# Mutating a nanobody against a Psychrobacter cupin

The target, a cupin domain-containing protein from Psychrobacter (possibly one domain of it): MSSDETQHVVIDTYKDANWQQQGNRNICPLFSDGVEHVSLQRIDAGELLFTETIHGGAEILVVAGELIEGKQVYQQDSWIRLPIDINVQIKAGVEGATIYLKTGHLNHVIGLDIQEA

The starting binder, a nanobody: QVQLQESGGGLVQPGGSLRLSCAASGTTISDNAMGWYRQAPGKERELVASIFSGNIILYAESVEGRFTISRDNVKNTLYLQMNSLKPEDTAMYYCRDFPDNSWGQGTQVTVSS

The site lies mostly on the target's strands, with loop residues H8, Y14, K15 and E36 alongside. At the start, the binder's CDR2 pairs its backbone with target V9 and I11 and rests against target L30 and V38. Binder F52 and F98 both pack against target L61 and W79, and binder R96 hydrogen-bonds to the backbone of target D77.

Numbering is sequential along each chain, without an antibody scheme, and every mutation is in the binder. All structures and statements about binding here come from computation, not experiment.

## CDR2 and the surface around target F31

What follows from G to Y at position 54 with Y to F at position 59? The mutant is predicted to bind more tightly and becomes the running best. Where glycine only grazes target Q7, Y54 lies against target F31, hydrogen-bonds to E36 and makes a backbone hydrogen bond with V9. Binder F59 loses the tyrosine's contacts with target V10 and I11, so the new ring at 54 is the likelier source of the gain.

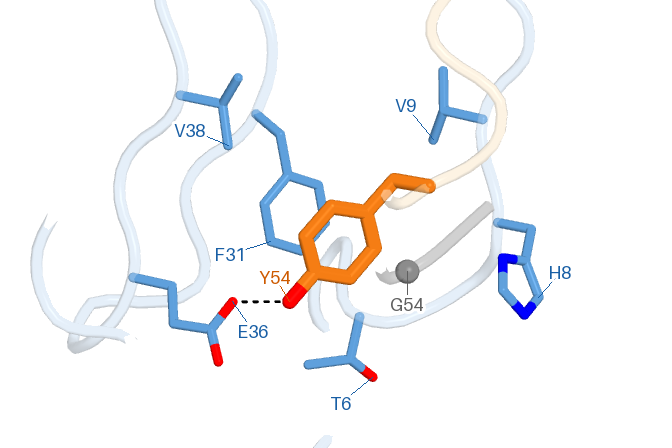
G to Y at position 54 near target V9, F31 and E36, with the old side chain gray, the new one orange and target residues blue. Dashes in these pictures mark polar contacts in a single prediction; the text follows the consensus of the predictions, so the two can differ.

How does Y to L at position 54 fare alongside R to K at position 96? Predicted affinity is lower. Leucine still meets target F31 but has no polar group for E36, and the backbone bond to V9 disappears. The binder shifts, and both its position 96 and its Y37 lose hydrogen bonds to target D77. Either mutation could be responsible.

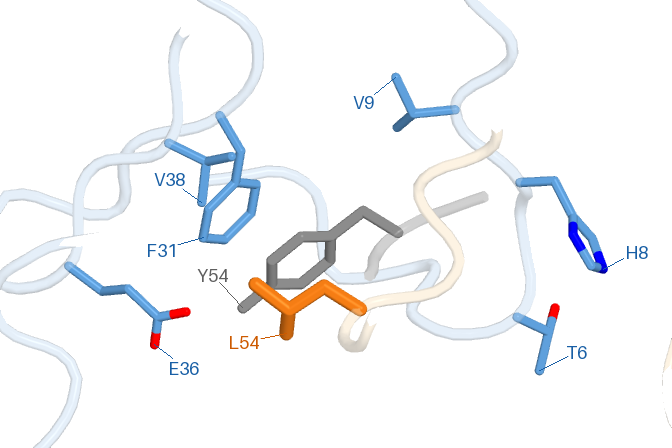
Y to L at position 54, beside target V9, F31 and E36.

What about A to G at position 33 and I to T at position 56? This pair is disfavored by the calculation. Glycine gives up alanine's contact with target W79, while threonine touches target L30 but no longer V38. Both mutations remove nonpolar surface, which contacts gained elsewhere apparently fail to replace.

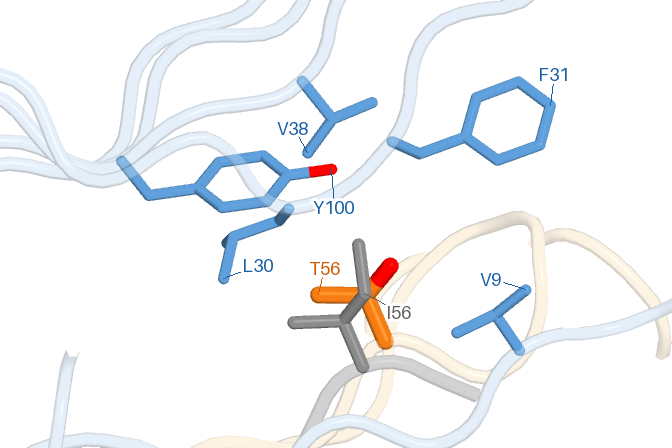
I to T at position 56, near target L30 and V38.

Do Y to W at position 54 and F to L at position 59 make a difference? The score is about level, so the running best stays. Tryptophan, like tyrosine, covers target F31 and hydrogen-bonds to E36, though it lacks the backbone bond to V9. Binder L59 hardly reaches the target. Position 54 seems to accept different rings that carry a hydrogen-bond donor.

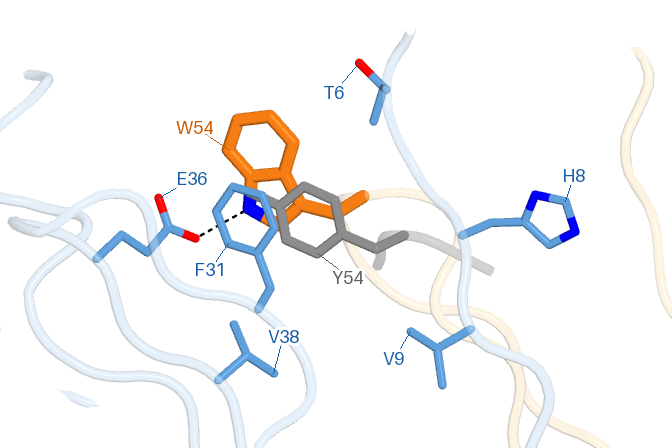
Y to W at position 54, beside target F31 and E36.

## Around target K102 and E36

What is the effect of S to E at position 30, D to G at 31, S to D at 53 and I to K at 57? The mutant is superior by the score, and all four mutations carry forward. Binder D53 turns serine's hydrogen bond with target K102 into a salt bridge. Positions 30, 31 and 57 make no lasting contact, so that charge pairing is the most plausible explanation, though it is not tested alone.

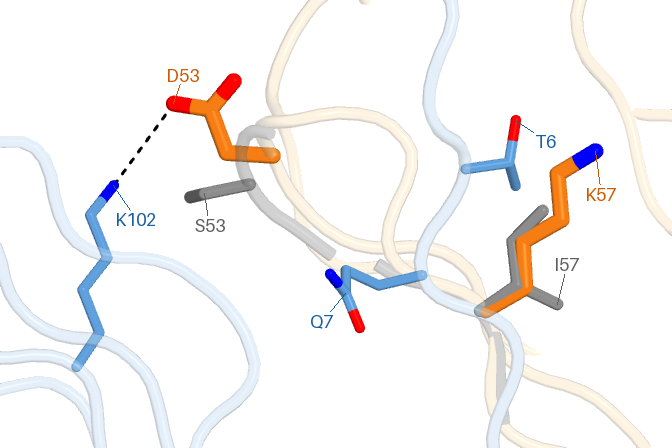
I to K at position 57 and S to D at 53, with target T6, Q7 and K102 and the old binder laid onto the new pose.

Consider F to Y at position 52, I to T at 56, L to W at 58 and F to H at 98: what results? The combination is computed to be highly unfavorable, and yields no reliable model of the complex. In the running best, these side chains cover target L61, Y100, L30, V38, L40 and W79. Added polarity or bulk may disrupt that largely nonpolar surface, but no single cause can be identified.

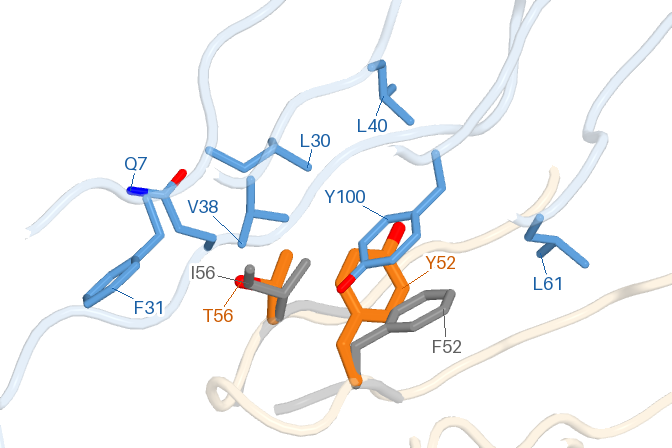
F to Y at position 52 and I to T at 56, laid onto the earlier design's pose near target L30, V38, L61 and Y100.

How do D to R at position 53 and Y to E at position 54 compare with the running best? Predicted affinity is much lower. Binder R53 trades the salt bridge with target K102 for one with E36 and touches F31. Binder E54 loses tyrosine's contacts with target F31, V38 and E36. An acid is probably ill suited to nonpolar neighbors and another acid.

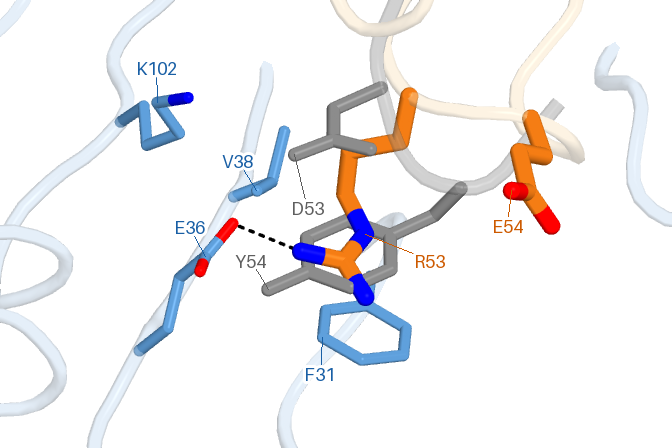
Y to E at position 54 and D to R at 53, among target F31, E36, V38 and K102.

What happens with A to D at position 33, Y to E at 54, N to S at 55 and F to I at 59? This mutant is predicted to bind far more weakly. Binder E54 again finds no partner, and D33, though still against target W79, brings its negative charge near target E59. Positions 55 and 59 only brush the surface. The binder moves, and its F52 leaves target L61.

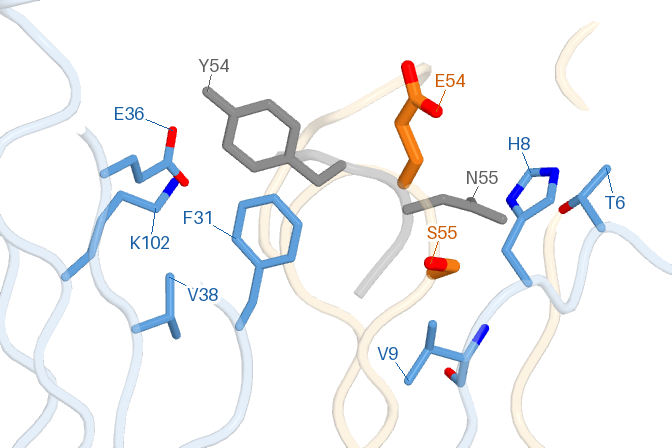
Y to E at position 54 and N to S at 55, near target T6, F31, E36 and V38.

Where do N to L at position 32, Y to H at 54, F to Y at 59 and D to S at 100 lead? The mutant is favored by the calculation and becomes the running best. Binder H54 keeps the packing on target F31 and the hydrogen bond to E36, and now rests against E36 instead of V38. Binder P99 gains contact with target W79. Y59 grazes the target, and positions 32 and 100 stay clear, so the contacts do not single out a cause.

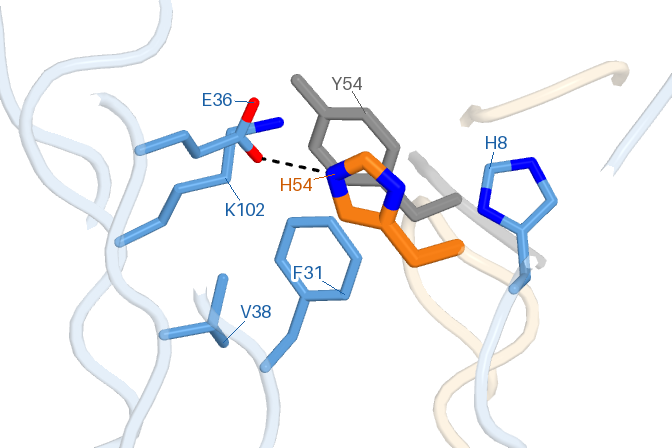
Y to H at position 54, beside target F31, E36 and V38.

What comes of A to G at position 33, D to I at 53, N to H at 55 and I to V at 56? The result is inferior by the score. Isoleucine touches target K102 but cannot pair with its charge, glycine loses target W79, and valine falls short of target V38. A new contact between binder H55 and target H8 does not appear to compensate.

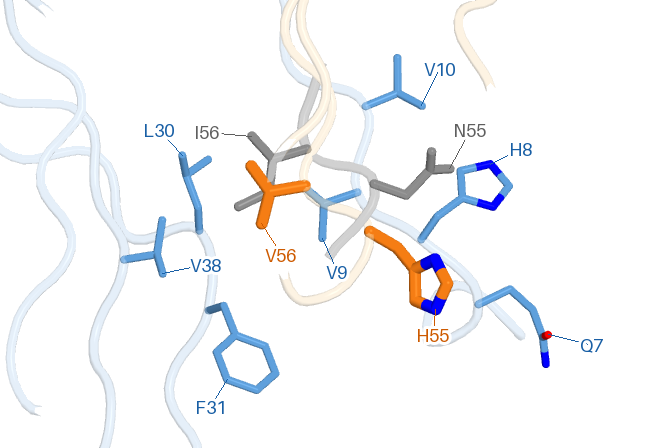
I to V at position 56 and N to H at 55, near target H8, L30 and V38.

## The L61 and W79 patch and its neighbors

How does the design respond to A to Y at position 33, K to Y at 57, F to L at 98 and P to K at 99? It is predicted to bind more weakly. Binder Y33 adds hydrogen bonds to target E59 and K102, and Y57 touches target H8 and pairs its backbone with V9. However, the binder shifts: its positions 52 and 98 both lose target L61, and 99 loses W79. The lost packing may outweigh the new bonds.

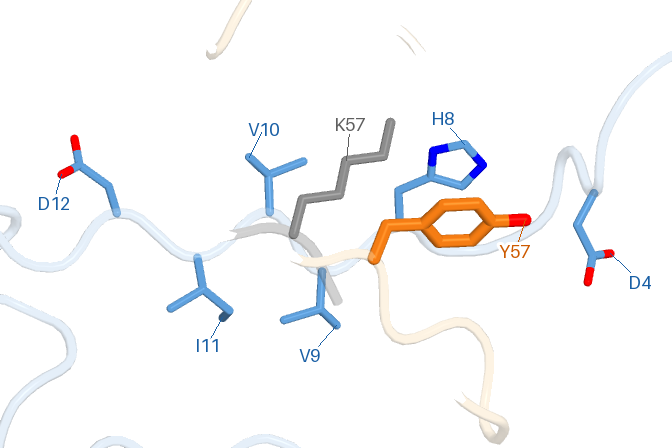
K to Y at position 57, beside target H8 and V9.

And F to N at position 52, L to I at 58, Y to W at 59 and F to M at 98? The calculation strongly disfavors them. Binder I58 and M98 keep their predecessors' partners, and W59 reaches target Y14. Small, polar N52 hydrogen-bonds to target Y100 but abandons L61, a plausible cost. As the pose moves, binder I56 also loses target V38, and P99 loses W79.

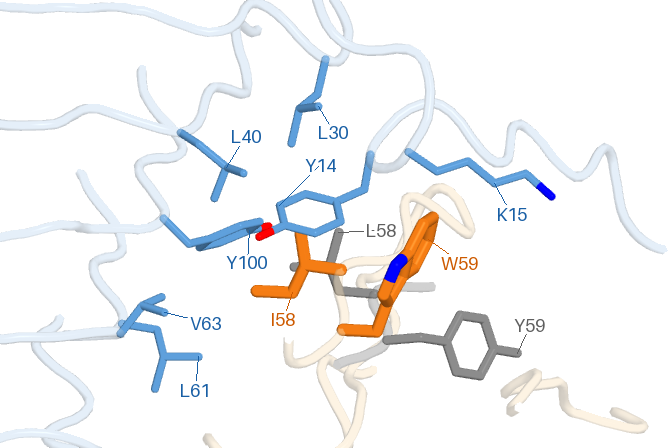
L to I at position 58 and Y to W at 59, near target Y14, L30 and L40.

What do D to S at position 53 and F to G at position 98 do? Predicted affinity is far lower. Serine forfeits the salt bridge with target K102, and glycine has no side chain to span target L61 and W79. The binder slips, and its Y37 loses the hydrogen bond to target D77. Removing a whole ring probably leaves this patch poorly covered.

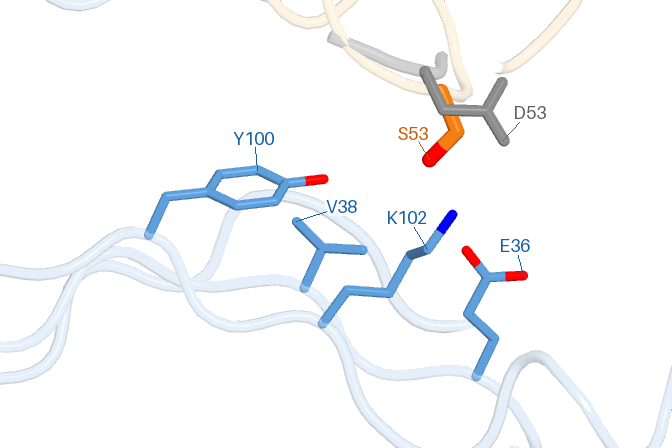
D to S at position 53, near target E36, Y100 and K102.

What is the outcome of A to Y at position 33, F to Y at 52, L to Y at 58 and F to L at 98? The mutant is far inferior by the score, and its placement is uncertain. All four original residues sit on nonpolar parts of the target: W79, L61, Y100 and L40. Three tyrosines might crowd that surface, but without a dependable structure this is conjecture.

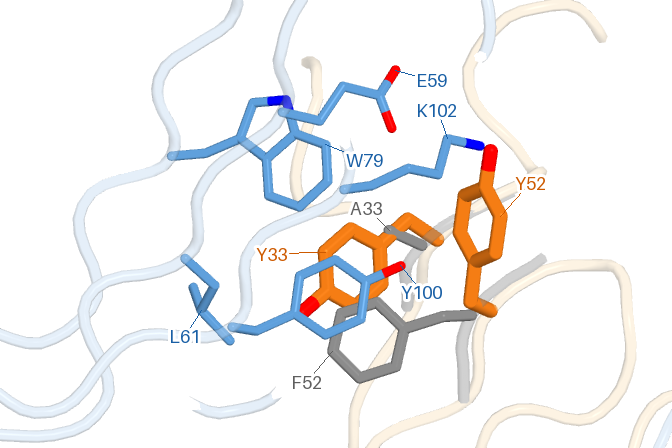
A to Y at position 33 and F to Y at 52, laid onto the earlier design's pose near target L61, W79 and Y100.

## Along CDR2 toward target L30 and L40

How do D to S at position 53 and H to Y at position 54 perform together? They are computed to be unfavorable. Binder Y54 packs on target F31 and V38 and bonds to E36, while S53 offers target K102 a hydrogen bond in place of a salt bridge. Either reversion may contribute. The milder decline than with serine at 53 and glycine at 98 suggests that F98 matters in its own right.

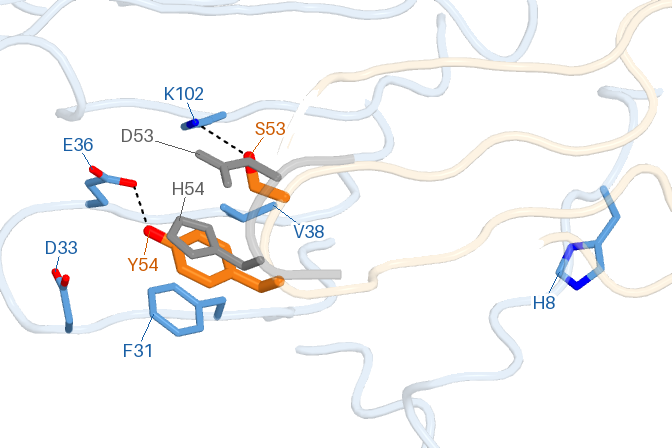
H to Y at position 54 and D to S at 53, among target F31, E36, V38 and K102.

What about F to V at position 52, H to Y at 54, K to V at 57 and L to I at 58? Binding is predicted to be much weaker. Binder Y54 stays well engaged, and V57 forms backbone hydrogen bonds with target V9 and I11. Yet V52 loses target L61, and I58 contacts target T13 instead of L40. Backbone pairing seemingly cannot make up for that packing.

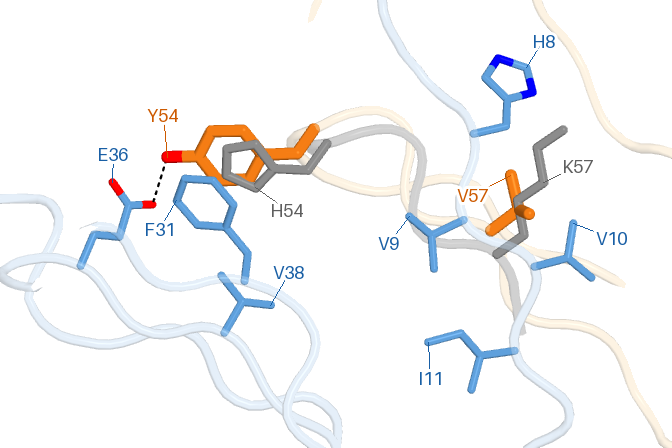
H to Y at position 54 and K to V at 57, near target V9, I11, F31 and E36.

What follows from A to V at position 33, L to D at 58, Y to D at 59 and F to L at 98? Predicted affinity drops sharply, and no trustworthy pose emerges. Binder L58 ordinarily rests on target L40, where a charge would likely be costly, and Y59 lies near acidic target D12. The changes facing target W79 could also contribute.

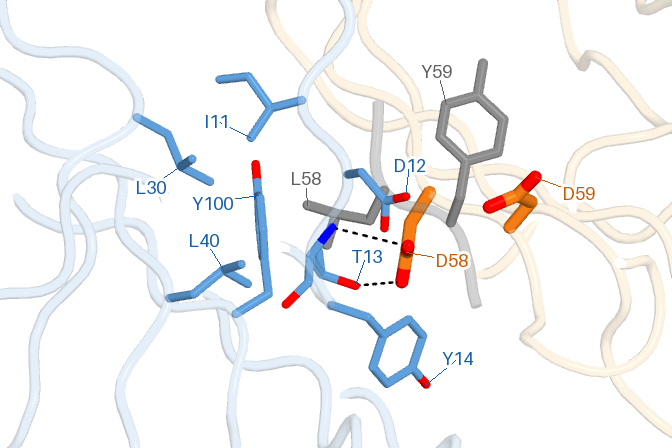
L to D at position 58 and Y to D at 59, near target D12, L30 and L40.

How does the calculation treat A to V at position 33, I to M at 56, L to F at 58 and R to L at 96? It strongly disfavors the mutant and cannot place it with confidence. The first three mutations stay nonpolar but alter shapes that fit against target W79, L30, V38 and L40. Leucine also cannot supply arginine's side-chain hydrogen bonding near target D77. These possible costs cannot be separated.

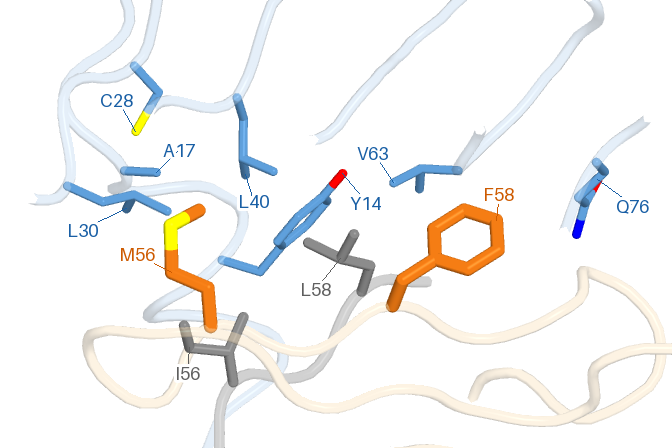
L to F at position 58 and I to M at 56, near target L30 and L40.

## What this target wants

The best design overall is the mutant that introduces H54: QVQLQESGGGLVQPGGSLRLSCAASGTTIEGLAMGWYRQAPGKERELVASIFDHNIKLYAESVEGRFTISRDNVKNTLYLQMNSLKPEDTAMYYCRDFPSNSWGQGTQVTVSS

It differs from the start by E30, G31, L32, D53, H54, K57 and S100, with position 59 back at tyrosine. It is far superior to the start by the score, and its interface is modelled with confidence.

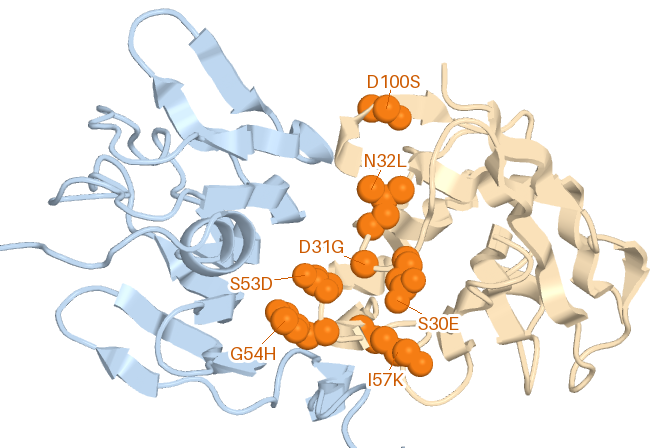
The final complex, with the target pale blue, the binder pale orange and the side chains that differ from the start as orange spheres.

The predictions favor keeping the binder's nonpolar contacts: F52 on target L61 and Y100, F98 on L61 and W79, A33 and P99 on W79, I56 on L30 and V38, and L58 on L40. Around these, they favor aspartate at 53 for target K102 and, at 54, a ring that covers target F31 and hydrogen-bonds to E36, as histidine, tyrosine and tryptophan all do. Binder Y37 and R96 hold target D77, and binder E61 pairs with target K15.

The predictions argue against an acid at 54, against shrinking 52, 56 or 98, and against charge or extra bulk at 58. Backbone pairing along target V9 to I11 appears dispensable and a poor trade for nonpolar packing. Because every mutant combines mutations, these preferences are inferences from recurring patterns.